Designing a nanobody against D-sedoheptulose 7-phosphate isomerase

The target is the bacterial enzyme D-sedoheptulose 7-phosphate isomerase. The site is a largely helical surface with adjoining loops, mixing nonpolar and charged side chains.

Target sequence: MTGVEALYPFLYAGETDLDAVLAEVRRSTAEKAAEIVALRDSLAGLHGDRLVACARRLAGSFRDGGRLFTFGNGGSSTDAQDLARLFLRPPPPARPLPAFSLPHDVAVLTALANDVGHEVVFARRLAALARPGDIAAGLSTSGGSANLLRAFDEAARLGMVTVGFAGYDGGPMAEAGTVGHLFVVPSSSVHRIQEAQATLYHVLWELTLLALDGGL

Starting nanobody: QVQLVESGGGVVQTGDSLMLSCTVSGHTVSDYNMGWFRQTPRKQREFVAAIHRIFGITIYGNSVKGRFTVSRDNAKNMVYLRMNSLKPEDTAVYFCAVLQYILSAKHLLENVRYWGQGTQVTVSS

All structures and binding changes here are computed predictions, not laboratory measurements. Numbering runs sequentially along each chain, not by an antibody scheme. Every substitution is made in the best nanobody so far, called the parent sequence.

1. Problem: Binder Arg53 has no steady target contact, while Ile102 rests on target Leu210. In your opinion, do tryptophan in place of Arg53 and leucine in place of Ile102 push predicted affinity up or down? Solution: Neither direction, it seems, so the parent sequence stays. Trp53 meets target Arg40, and Leu102 trades the Leu210 contact for a backbone hydrogen bond to target Glu206. Gains and losses may balance.

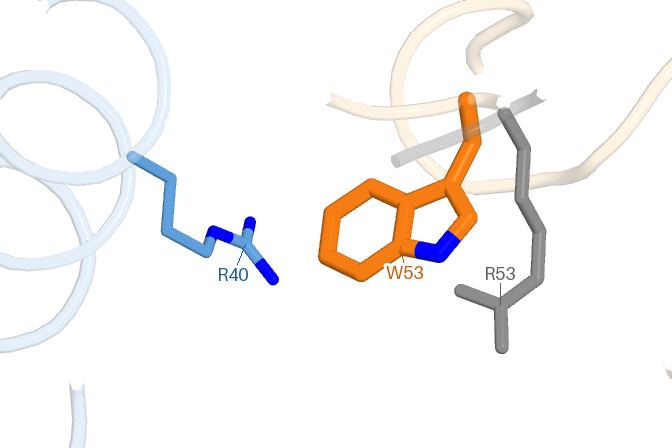
Tryptophan in place of Arg53 beside target Arg40, with the old side chain gray, the new one orange and the target blue. In every panel, a dashed line is a polar contact in that particular model; the text counts only contacts that most of the models share.

2. Problem: Binder Ile54 touches target Thr199 and Val203; Ile57 touches target Gly48, Leu51 and Leu207; Leu103 touches target Trp205 and Glu206 and shares a backbone hydrogen bond with Leu210. What is the net effect of leucine in place of Ile54, threonine in place of Ile57 and methionine in place of Leu103? Solution: A net loss in predicted binding, so none is kept. The variant cannot be placed reliably on the target, leaving no contacts to explain the loss.

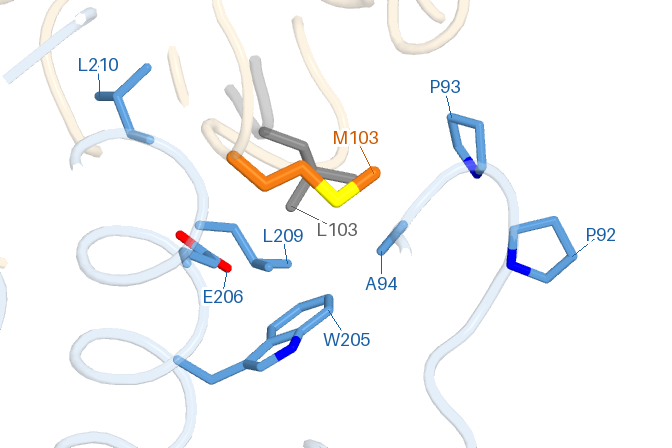
Methionine in place of Leu103, with target residues including Trp205, Glu206 and Leu210.

3. Problem: In the binder's CDR3 loop, Ile102 touches target Leu210, Lys106 grazes target Asp213, and His107 has no steady partner. Could leucine in place of Ile102, arginine in place of Lys106 and leucine in place of His107 cost some grip? Solution: No, the predicted grip stays about as before, and the parent sequence stands. Leu102's backbone bonds to target Glu206, Arg106 forms a salt bridge with Asp213, and Leu107 finds no lasting contact. Binder Ile54 loses target Thr199, perhaps offsetting any gain.

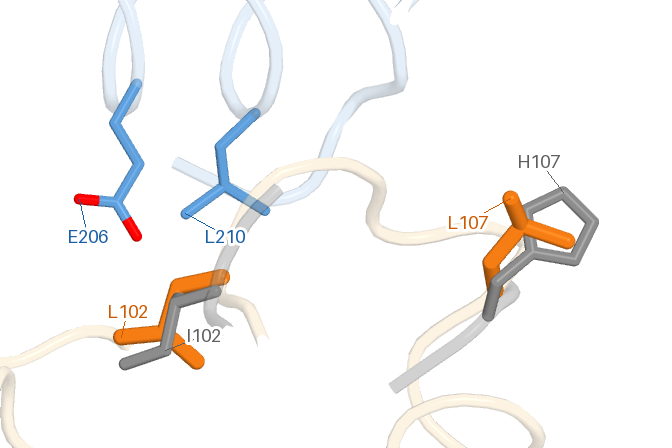
Leucine in place of both Ile102 and His107, with target Glu206 and Leu210.

4. Problem: In CDR2, Arg53 lacks a steady partner, while Phe55 lies against target Leu43, Ala44, Leu51, Thr199 and Leu200. If I introduce tryptophan in place of Arg53 and isoleucine in place of Phe55, does binding go down? Solution: No, predicted binding goes up greatly, and this becomes the parent sequence. Trp53 meets target Arg40, and Ile55 meets target Ala44, Val203 and Leu207. The nanobody shifts: its Asn33 hydrogen-bonds to target Glu206, His52 reaches target Val203, and Tyr101 reaches target Pro91. A smaller residue at 55 may allow better seating, though neither substitution is tested alone.

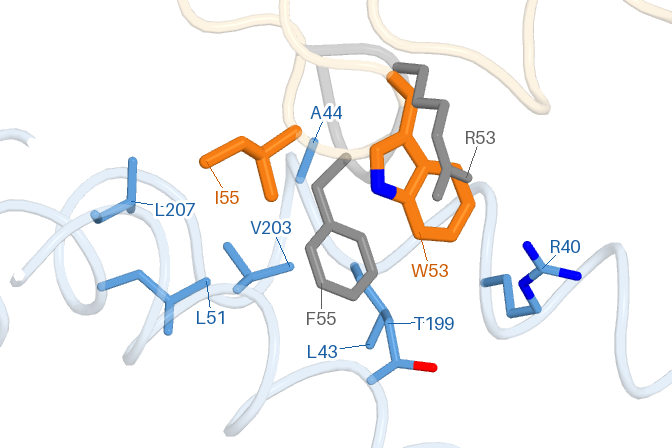
Isoleucine in place of Phe55 and tryptophan in place of Arg53, with target residues including Arg40, Ala44, Val203 and Leu207.

5. Problem: Binder Tyr101 lies against target Pro91 and Trp205. Does arginine in place of Tyr101 compromise binding? Solution: Yes, predicted binding suffers, so tyrosine stays. Arginine keeps Pro91 but loses Trp205; binder Asn33 also loses its bond to target Glu206, and Leu103 leaves target Ala94. An aromatic ring probably suits these two target rings better than a flexible, charged chain.

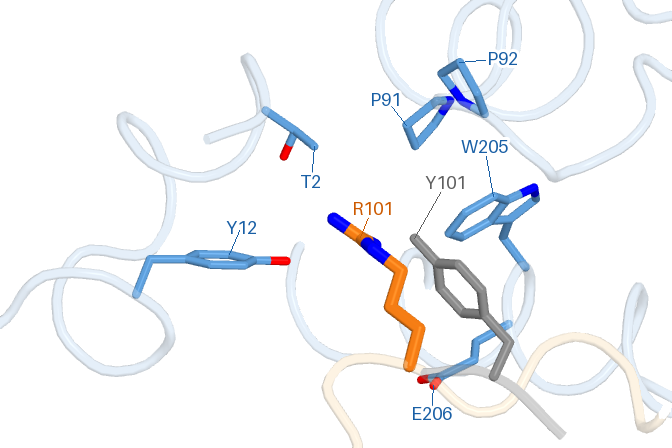
Arginine in place of Tyr101, with target residues including Pro91, Trp205 and Glu206.

6. Problem: Binder Leu103 touches target Ala94, Trp205, Glu206 and Leu209, and bonds backbone to backbone with Leu210. Could valine in place of Leu103 boost binding? Solution: Yes, a boost is predicted, and valine enters the parent sequence. It keeps all these contacts except Ala94, so contacts alone do not explain the gain. Branching near the backbone may favor the shape needed for the Leu210 bond.

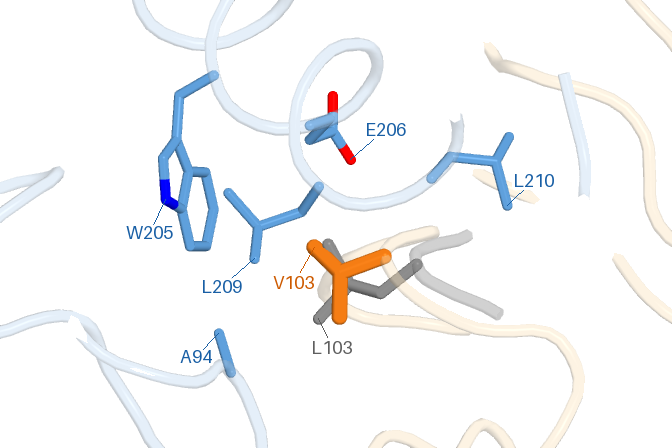
Valine in place of Leu103, with target Ala94, Trp205, Glu206, Leu209 and Leu210.

7. Problem: Binder Lys106 only brushes target Asp213. Would you expect arginine in place of Lys106 to push affinity up or down? Solution: Neither, by the prediction, so lysine stays. Arginine forms a salt bridge with Asp213 and a hydrogen bond to its backbone. The cost of pulling charged groups away from water may cancel the benefit.

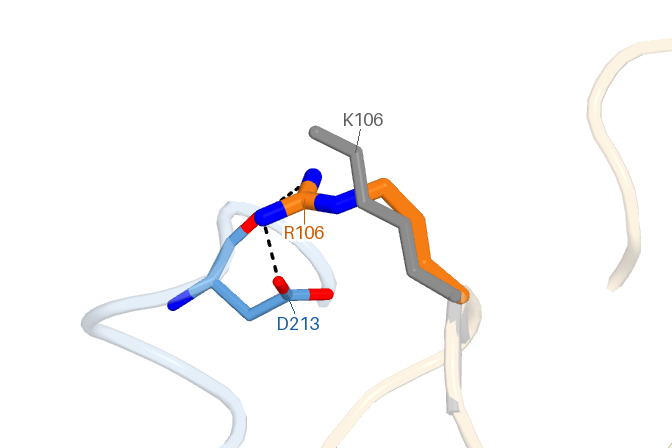
Arginine in place of Lys106, with target Asp213.

8. Problem: Binder Ile54 now touches target Leu43, Val103 contacts target Trp205, Glu206, Leu209 and Leu210, and Lys106 grazes target Asp213. What is the net effect of leucine in place of Ile54, isoleucine in place of Val103 and arginine in place of Lys106? Solution: A net gain in predicted binding, and all three carry forward. Leu54 meets target Ala44, and Arg106 pairs with Asp213. Ile103 gives up Trp205 but reaches target Pro93 and Ala94, keeping the backbone bond. Since arginine alone changes little, improved nonpolar fit at 54 or 103 is the likelier cause.

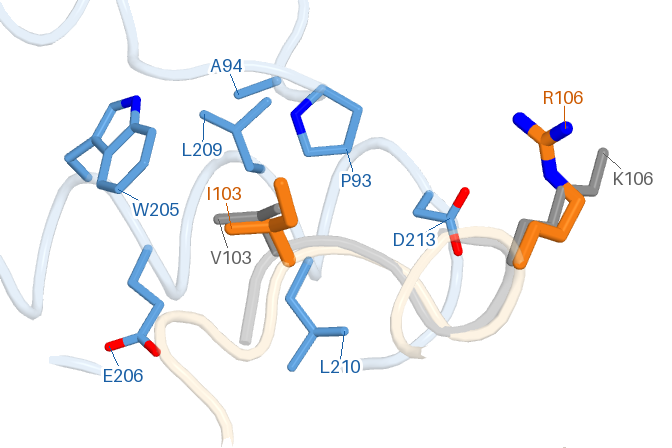
Isoleucine in place of Val103 and arginine in place of Lys106, with target residues including Pro93, Ala94, Leu209 and Asp213.

9. Problem: Binder Asp31, in CDR1, forms a salt bridge with target Arg40; Ile55 touches target Gly48 and Leu207; Ser104 hydrogen-bonds to target Asp213. Could tyrosine in place of Asp31, serine in place of Ile55 and asparagine in place of Ser104 cost some grip? Solution: Yes, the modelled grip loosens, and the parent sequence stands. Tyr31 touches target Val37 and Arg40 without the salt bridge, Ser55 only skims its nonpolar patch, and Asn104 touches Asp213 without the hydrogen bond. Any of these losses could be responsible.

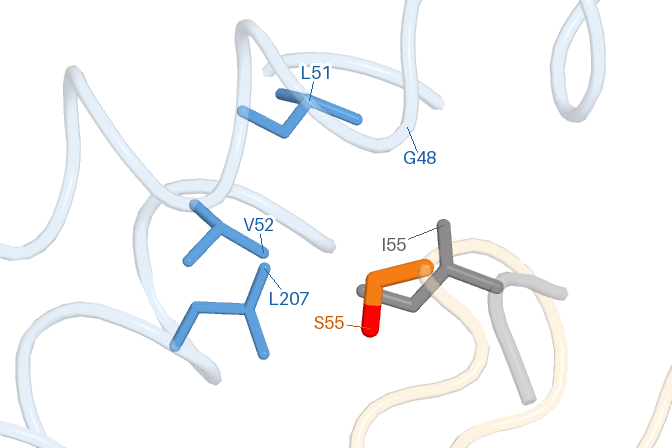
Serine in place of Ile55, with target Gly48, Leu51, Val52 and Leu207.

10. Problem: Binder His107 makes no lasting target contact. If I introduce leucine in place of His107, does binding go down? Solution: No, predicted binding holds steady, and histidine stays. Leucine reaches target Pro93, a contact perhaps too peripheral to matter.

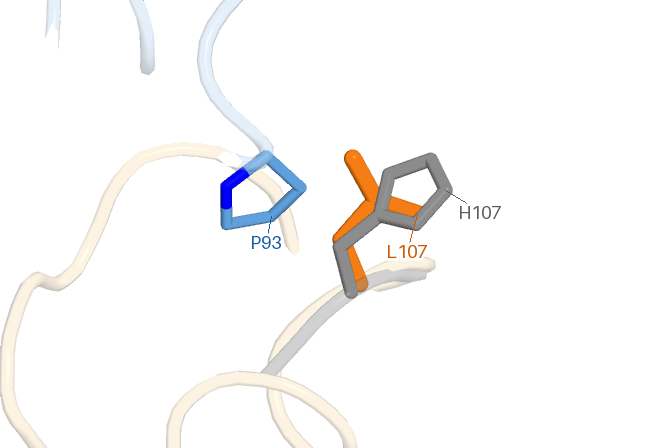
Leucine in place of His107, with target Pro93.

11. Problem: Binder Ile102 touches target Leu210 and bonds through its backbone to target Glu206, while Asn111 grazes target Pro93. Do leucine in place of Ile102 and threonine in place of Asn111 compromise binding? Solution: No, the variant is predicted to roughly match the parent sequence, which stays. Leu102 keeps the bond but loses Leu210, and Thr111 settles against Pro93. Both changes may be minor.

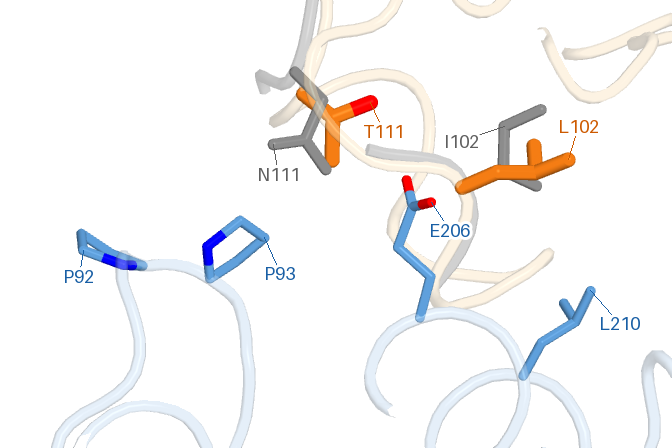
Leucine in place of Ile102 and threonine in place of Asn111, with target Pro92, Pro93, Glu206 and Leu210.

12. Problem: Binder Leu54 touches target Ala44, Tyr101 lies against target Pro91 and Trp205, and Glu110 brushes target Pro93. Could isoleucine in place of Leu54, leucine in place of Tyr101 and glutamine in place of Glu110 boost binding? Solution: No, predicted binding falls sharply, and none is kept. Ile54 meets target Arg40 instead, Leu101 loses Pro91, Gln110 has no steady partner, and binder Ile55 leaves target Gly48. Losing the aromatic ring plausibly contributes, as in variant 5, but the three effects cannot be separated.

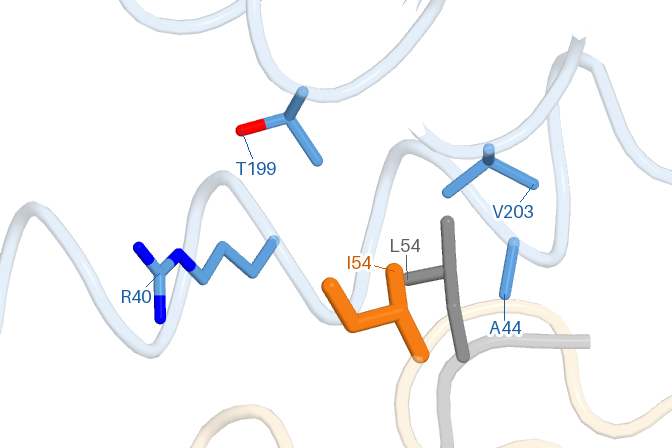
Isoleucine in place of Leu54, with target Arg40, Ala44, Thr199 and Val203.

13. Problem: Binder Ile102 contacts target Glu206 and Leu210. Do you think leucine in place of Ile102, on its own, pushes affinity up or down? Solution: Neither direction is predicted, so isoleucine stays. The backbone bond to Glu206 survives, the Leu210 contact goes, and binder Trp53 gains target Val203. The backbone may matter more here than side-chain branching.

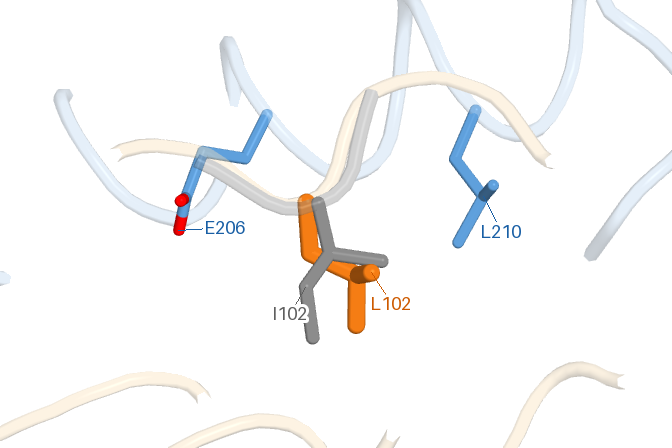
Leucine in place of Ile102, with target Glu206 and Leu210.

14. Problem: Binder Arg106 forms a salt bridge with target Asp213. What is the net effect of lysine in place of Arg106? Solution: Essentially none on predicted binding, so arginine stays. Lysine scarcely reaches Asp213, while binder Tyr101 gains target Glu206. As in variant 7, this salt bridge appears dispensable.

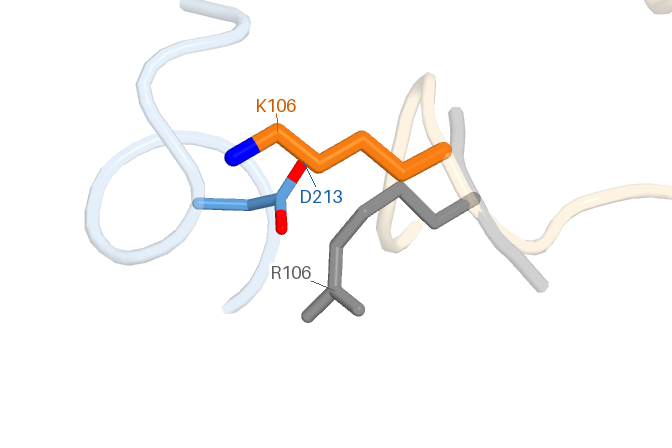
Lysine in place of Arg106, with target Asp213.

The best design is variant 8, with a confidently modelled interface and far better predicted binding than the start. It differs from the starting nanobody by Trp53, Leu54, Ile55, Ile103 and Arg106.

Final sequence: QVQLVESGGGVVQTGDSLMLSCTVSGHTVSDYNMGWFRQTPRKQREFVAAIHWLIGITIYGNSVKGRFTVSRDNAKNMVYLRMNSLKPEDTAVYFCAVLQYIISARHLLENVRYWGQGTQVTVSS

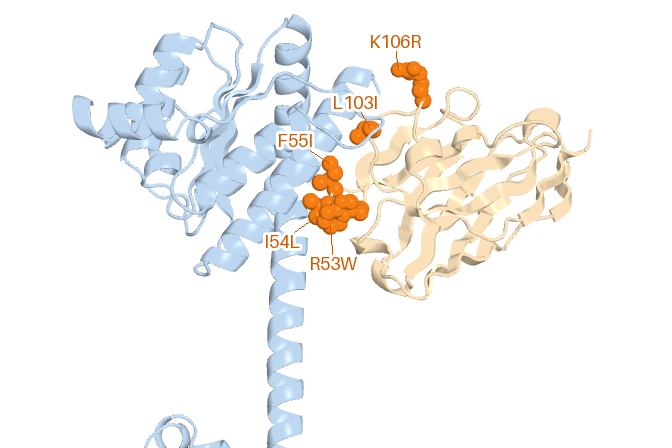
The final complex, with the target pale blue, the binder pale orange and side chains that differ from the start as orange spheres.

The predictions favor a nonpolar CDR2 against the target's helices: tryptophan at 53 on target Arg40 and Thr199, leucine at 54 on target Ala44, and isoleucine at 55 on target Gly48 and Leu207, although each arrives alongside other substitutions. In CDR3, they favor tyrosine at 101 against target Pro91 and Trp205, and valine or isoleucine at 103, whose backbone bonds to target Leu210. Polar contacts complete the modelled interface: binder Asp31 with target Arg40, binder Asn33 and His52 with target Glu206, and binder Ser104 with target Asp213.

The substitutions tried at binder positions 102, 106, 107 and 111 make little predicted difference, even when they add contacts. The predictions argue against giving up the aromatic ring at 101, and against removing the charge at 31, the nonpolar bulk at 55 and the serine hydroxyl at 104 together.